Q: The target is a diguanylate cyclase from an unclassified Pseudoalteromonas: MLMLDVDHFKSVNDRAGHAIGDKVLIAIASTLNNCVRETDSVCRLGGEEFAVILPNIDKDGAEVTAEKIRTAIERTDIPEYTDIYGQVTTSIGIAKAEENETIDTVLTNADKALYLAKESGRNKSVLFIPQDS

The starting binder is a nanobody: QVQLVESGGGLVQAGGSLRLSCAASGSTFSIYGLGWYRQAPGKQRDFLAVIFGDGYLGYADSVKGRFTISRDNAKNTAYLQMNSLKVEDTAVYYCAARHLRRRSYKYWGQGTQVTVSS

Co-folded model of the target and the binder:
């Protein structure tokens, strides 16, 4: 599972208004759908948050997919925004469902990894690695 | 709501150690992530470390190996053990609490000054 947050989206709305902010989110959703396989699922959780479900993928494949998505979003040209204000970026948290984990646990783990991605400078992906503690 | 009070700041010689404390009150401590940040004069607030209620933790690369975050759930307190302090570590150190289910909300303490002298 990937959890994505649009970096500095409040600033997007503050600079360009909510109408252009909505166009940014639409462009990001389109880019996400183009980066994934037919068997993958893209969901908007609300606001500037997205989830990507990657069935039958290992941690290495999930990291490759996350970096493909992050790079594709950074390269997306958004009419009425990117030429004026610069590129939009995302931060991504990655978690793999382990045996007997609930969907809530996987979401929480991806959210912890997303938190570290945002605090470590944004515009990056972080894999959730279980710890002995 | 969550309220945070930092303590343990002060003046320390380069190479020395200091332990910061962040006491949380209000909502249950076990459901929040507790993080440490610092801000030097004229600079942006930098992330240092975070610890979650289940013990999961992370560090900024700049402090990995020198700083250790921990928490005592019984006392609703998080700690930052800072070793091998450098003059560059001089800053106001802030504790922050994050609501796990309401990801956009952070609660901040008032900060504690740490000054490292050469």
């Amino acid at each position: 599972m990937l959890m994505l947050d649009v970096d500095h989206f409040k600033s997007v709305n503050d600079r360009a208004g909510h109408a252009i902010g909505d166009k940014v989110l639409i462009a990001i959703a389109s880019t996400l759908n183009n980066c994934v396989r037919e068997t993958d699922s893209v969901c908007r959780l609300g606001g500037e948050e997205f989830a990507v479900i990657l069935p039958n993928i290992d941690k290495d494949g999930a990291e490759v997919t996350a970096e493909k998505i992050r790079t594709a979003i950074e390269r997306t040209d958004i009419p009425e925004y990117t030429d004026i204000y610069g590129q939009v970026t995302t931060s991504i948290g990655i978690a793999k469902a382990e045996e007997n984990e609930t969907i809530d646990t996987v979401l929480t783990n991806a959210d912890k990894a997303l938190y570290l991605a945002k605090e470590s400078g944004r515009n990056k992906s972080v894999l959730f690695i279980p710890q002995d503690s | 709501q969550v309220q945070l009070v930092e303590s343990g700041g002060g003046l320390v010689q380069a190479g020395g150690s200091l332990r910061l404390s962040c006491a949380a009150s209000g909502s249950t401590f076990s459901i929040y992530g507790l993080g440490w940040y610092r801000q030097a004069p004229g600079k942006q607030r930098d992330f240092l470390a975070v610890i979650f209620g289940d013990g999961y933790l992370g560090y900024a690369d700049s402090v990995k190996g020198r700083f250790t975050i921990s928490r005592d759930n019984a006392k609703n307190t998080a700690y930052l053990q800072m070793n091998s302090l450098k003059v560059e570590d001089t800053a106001v150190y802030y504790c922050a609490a994050r609501h796990l289910r309401r990801r956009s909300y952070k609660y901040w303490g008032q900060g504690t000054q740490v000054t490292v002298s050469s």

How does it sit?

A: All structures and binding effects here are predictions, not experimental findings. Numbering is sequential along each chain, with no antibody scheme.

The nanobody covers a mostly helical patch. Its Y37, V50, F52 and R98 gather around target Y115, while its Y56 rests against target K112, F128 and Q131. Salt bridges join binder D54 to target K112, binder R98 and R103 to target D111, and binder K106 to target E119. This design is the first baseline.

Q: What does the first round, G55S/Y56N in CDR2, do?

A: Predicted affinity falls sharply, and no reliable pose emerges. G55 only grazes target Q131, so losing the broad Y56 ring is the likelier cause, though the mutations are not separated.

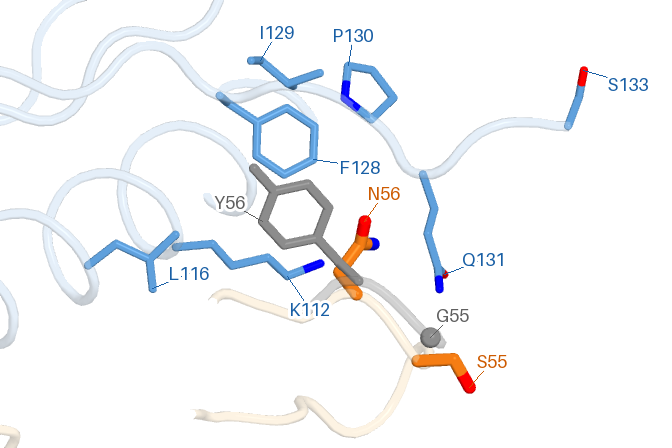
G55S/Y56N near target K112, F128 and Q131, with old side chains gray, new ones orange and target residues blue. Here and below, any dashes link polar atoms that lie close in one sampled model; only those that persist from model to model count as bonds in the text.

Q: And L100F/R103K in CDR3?

A: Predicted affinity is about level, so the baseline stays. Lysine keeps the positive charge and the salt bridge to target D111. Phenylalanine loses leucine's contact with target T108, which suggests that contact contributes little.

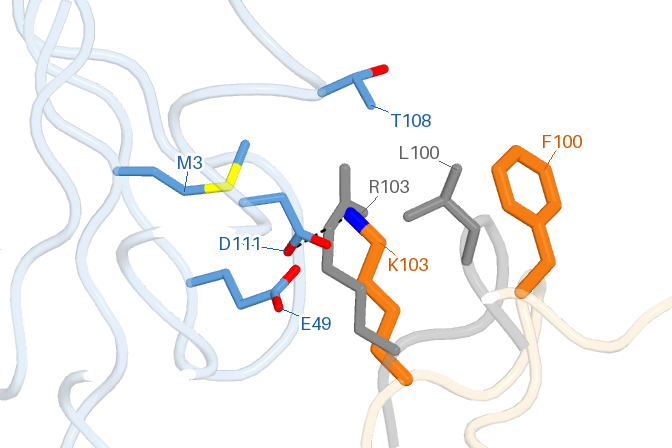
L100F/R103K near target T108 and D111.

Q: What about F52E/K106M?

A: Predicted affinity is far lower, with no dependable pose. The mutations remove a CDR2 ring lying against target K112 and Y115 and the CDR3 charge paired with target E119. Either loss could be responsible.

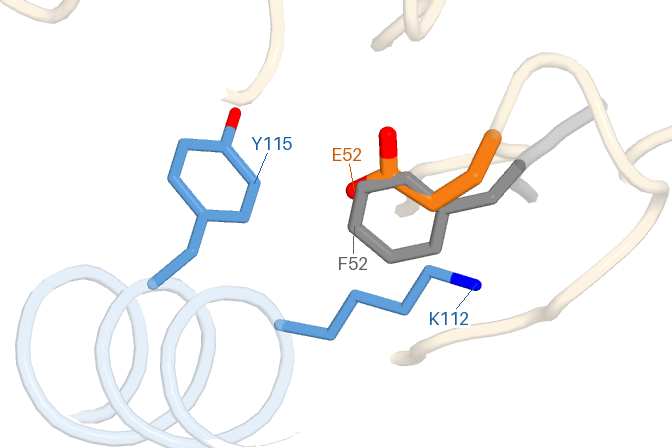
F52E beside target K112 and Y115.

Q: How does D54Y/K106Y fare?

A: It brings a large fall in predicted affinity and leaves the placement uncertain. Neutral tyrosines cannot reproduce the salt bridges to target K112 and E119, which plausibly help orient the binder.

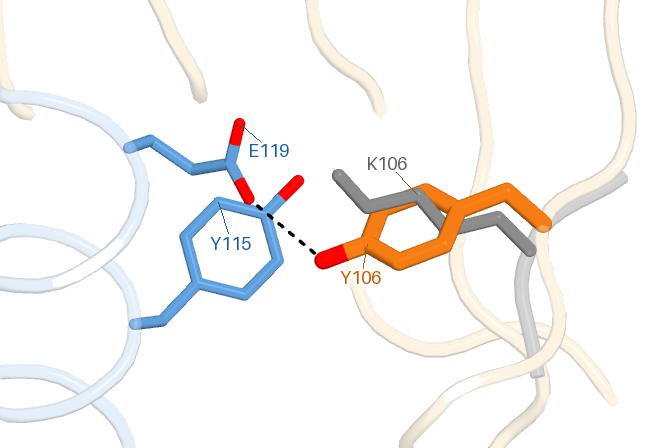
K106Y beside target Y115 and E119.

Q: What happens with Y56G/R101H?

A: Predicted affinity falls steeply, and the pose is unresolved. Glycine has no side chain to lay against target K112, F128 and Q131. That probably matters more than changing R101 in CDR3, which only brushes target D104 and T108.

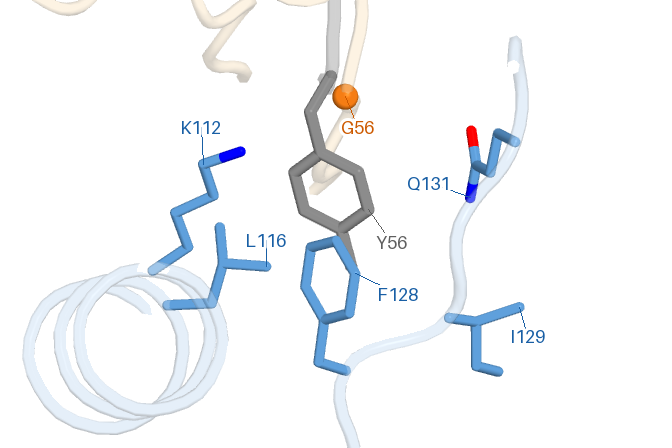
Y56G near target K112, F128 and Q131.

Q: And Y56L/R98K?

A: Predicted affinity is much lower, without a trustworthy pose. Leucine is hydrophobic but lacks a flat ring. Lysine is positive but lacks arginine's planar tip, which may suit bridging to target D111 alongside Y115.

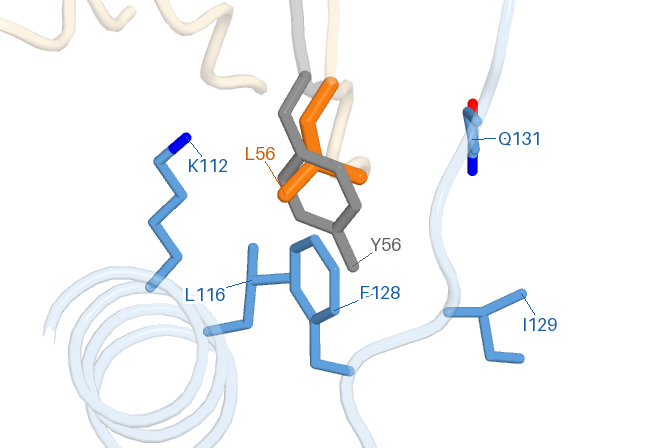
Y56L near target K112, F128 and Q131.

Q: What comes of V50T/Y56N?

A: Predicted affinity falls a long way, and no clear pose forms. Besides the loss of the Y56 ring, a hydroxyl appears where V50 in CDR2 meets target Y115, possibly disturbing a nonpolar contact.

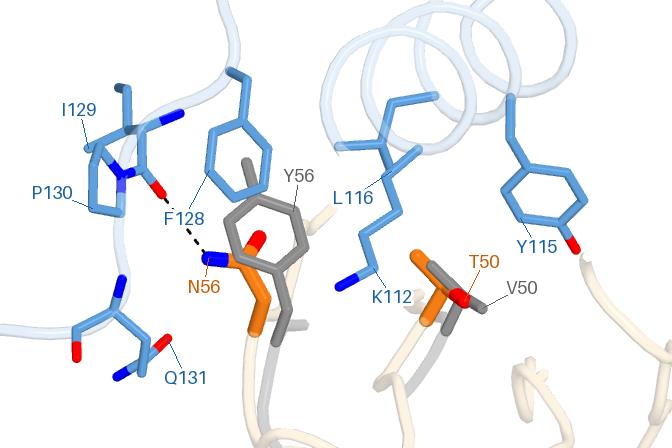
V50T/Y56N near target K112, Y115 and F128.

Q: And V50S/Y56A, at the same positions?

A: Again predicted affinity is far lower and the pose uncertain. Both side chains shrink, presumably leaving too little surface to cover target Y115 and F128.

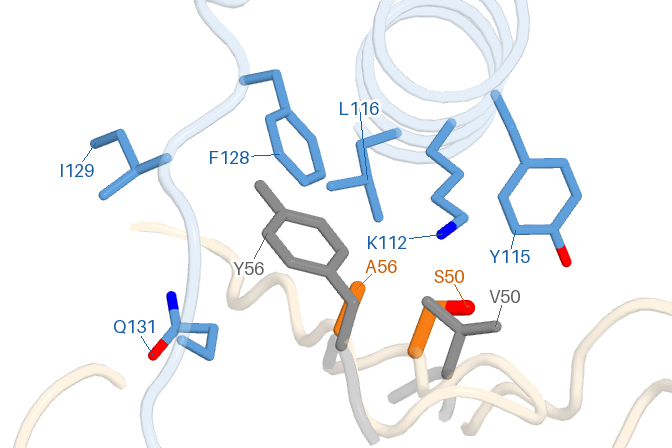
V50S/Y56A near target K112, Y115 and F128.

Q: What does D54P/Y56R do?

A: Predicted affinity falls heavily, with no settled pose. Target K112 loses its acidic partner and could face a repelling arginine in place of a ring. Proline may also distort CDR2.

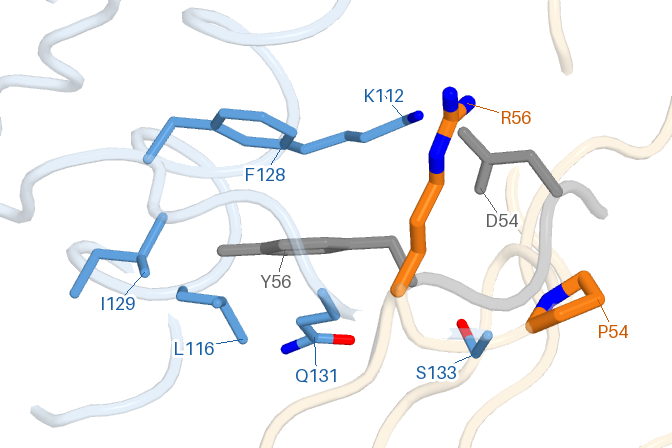
D54P/Y56R laid onto the earlier design's pose, near target K112 and F128.

Q: How about L57T alone?

A: Predicted affinity rises, and this becomes the baseline. Threonine gives up leucine's packing against target Q131 but keeps the backbone hydrogen bond to it. Next door, binder Y56 gains a hydrogen bond to the backbone of target I129, so the smaller residue may let CDR2 settle more favorably.

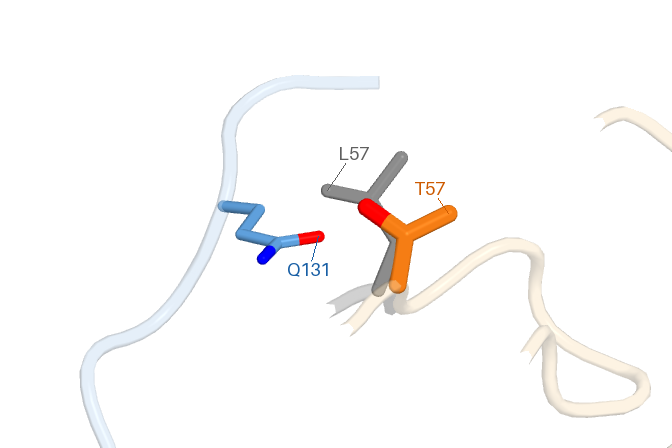
L57T beside target Q131.

Q: From that baseline, what does Y56M/T57I give?

A: Much lower predicted affinity, and no reliable pose. Methionine offers neither tyrosine's ring nor its hydroxyl, so the packing and the bond to target I129 are probably compromised. Isoleucine may also undo the benefit of threonine.

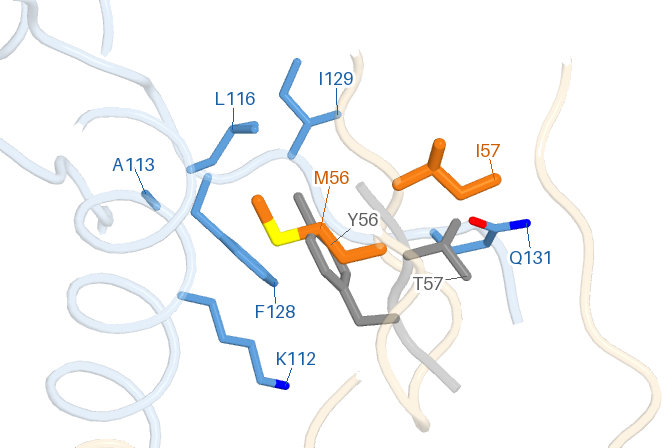
Y56M/T57I near target F128, I129 and Q131.

Q: And G58E/R103A?

A: Predicted affinity falls sharply, leaving the pose in doubt. In this baseline R103 bridges to target E49 and D111, despite the like charge of target K118 nearby, and alanine can make neither bridge. Glutamate may also crowd the spot where G58 in CDR2 skims target L116.

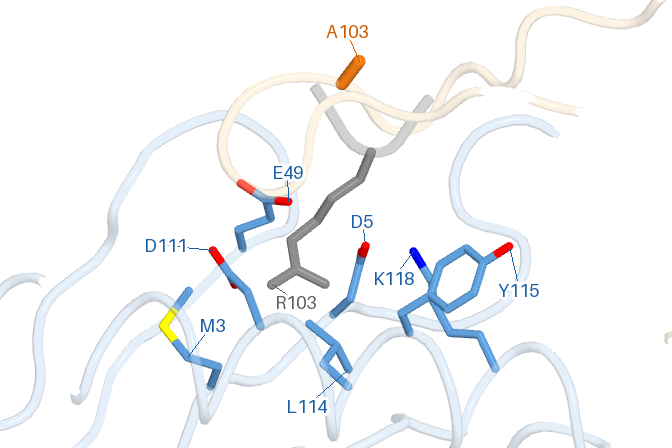
R103A near target E49, D111 and K118.

Q: What does S104H in CDR3 do?

A: Predicted affinity is essentially unchanged, so the mutation is not kept. Serine has no lasting contact, whereas histidine hydrogen-bonds to target D5 and K118 and leans on target E49. The new bonds may only repay the cost of displacing water from polar groups.

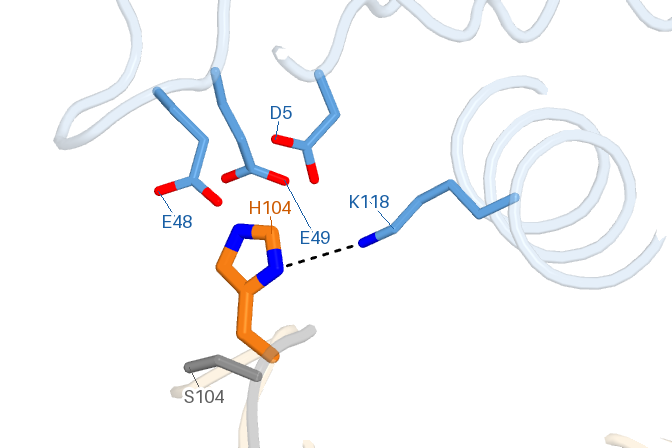
S104H among target D5, E49 and K118.

Q: What about F29S/G33L in CDR1?

A: Predicted affinity is higher, and both mutations join the baseline. Position 33 has no stable contact as glycine, but leucine reaches target Y115. This extra nonpolar packing is the likely reason, although F29S, which engages the target neither before nor after, could help indirectly.

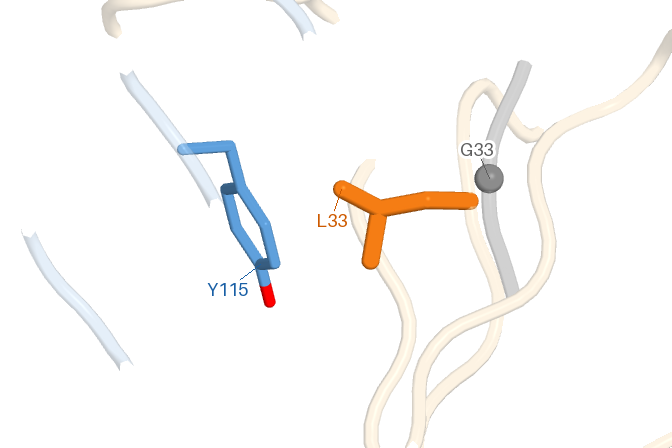
G33L beside target Y115.

Q: How does the round with H99Y/S104H go?

A: Predicted affinity rises, and both are carried forward. Unlike serine, H104 hydrogen-bonds to target E49, while position 99 stays without a persistent contact. Elsewhere, binder R101 gains a salt bridge to target D104, and packing is lost between binder F47 and target L116 and between binder R98 and target Y115. Since S104H alone is neutral on the earlier baseline, Y99 may help by reshaping CDR3, but the contacts do not settle this.

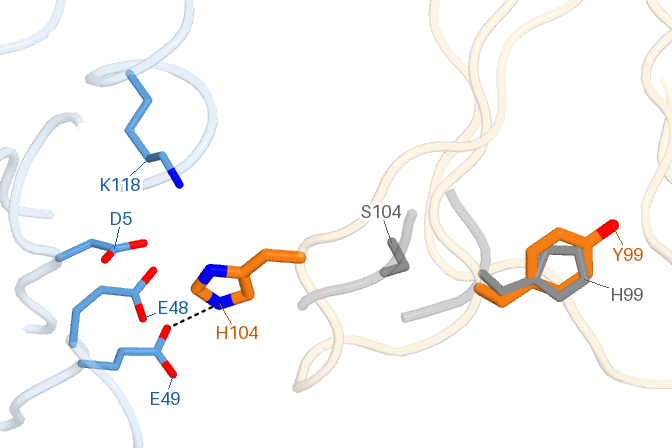
H99Y/S104H with target D5, E49 and K118.

Q: And F52H/R102S?

A: Predicted affinity is far lower, so the baseline stands. H52 still touches target K112 but loses Y115, and position 102 has no regular contact either way. The pose shifts: binder F47 regains target L116, but binder Y32 loses its hydrogen bond and packing with target D111, and R101 its bridge to target D104. A smaller, more polar ring at 52 may anchor the binder less well, though R102S could contribute.

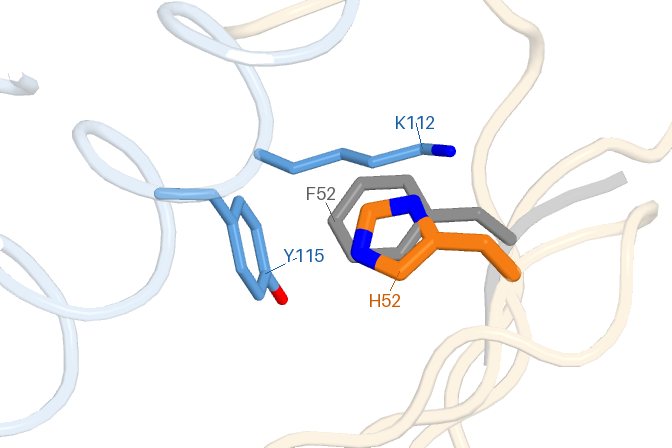
F52H beside target K112 and Y115.

Q: Which design is best overall?

A: The one carrying F29S/G33L/L57T/H99Y/S104H, with a confidently modelled interface and far higher predicted affinity than the start: QVQLVESGGGLVQAGGSLRLSCAASGSTSSIYLLGWYRQAPGKQRDFLAVIFGDGYTGYADSVKGRFTISRDNAKNTAYLQMNSLKVEDTAVYYCAARYLRRRHYKYWGQGTQVTVSS

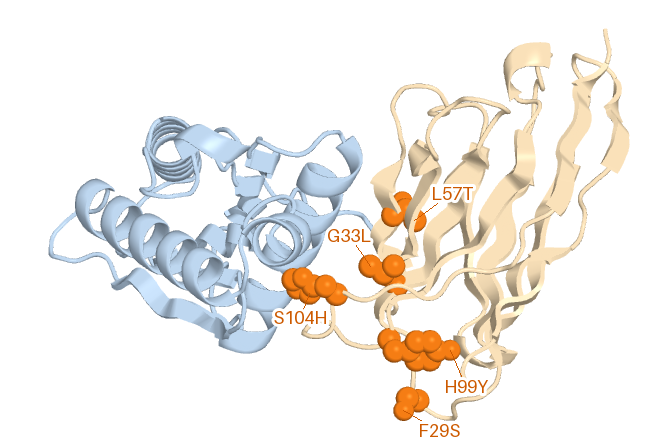
The final complex, with the target pale blue, the binder pale orange and mutated side chains as orange spheres.

Q: What does this target want from a binder?

A: The predictions favor nonpolar side chains around target Y115, supplied by binder L33, V50 and F52, with framework Y37 hydrogen-bonding to target Y115 and E119. They also favor tyrosine at binder position 56, against target K112, F128 and Q131 and bonded to I129, with a small threonine beside it.

Around that core, they favor complementary charges: binder D54, R98, R101 and K106 opposite target K112, D111, D104 and E119, respectively. Binder Y32 and H104 add hydrogen bonds to target D111 and E49.

They argue against replacing Y56 with a nonaromatic residue, making positions 50 or 52 polar, or removing the salt-bridging charges. Each of those warnings rests on paired mutations, so the individual costs remain uncertain.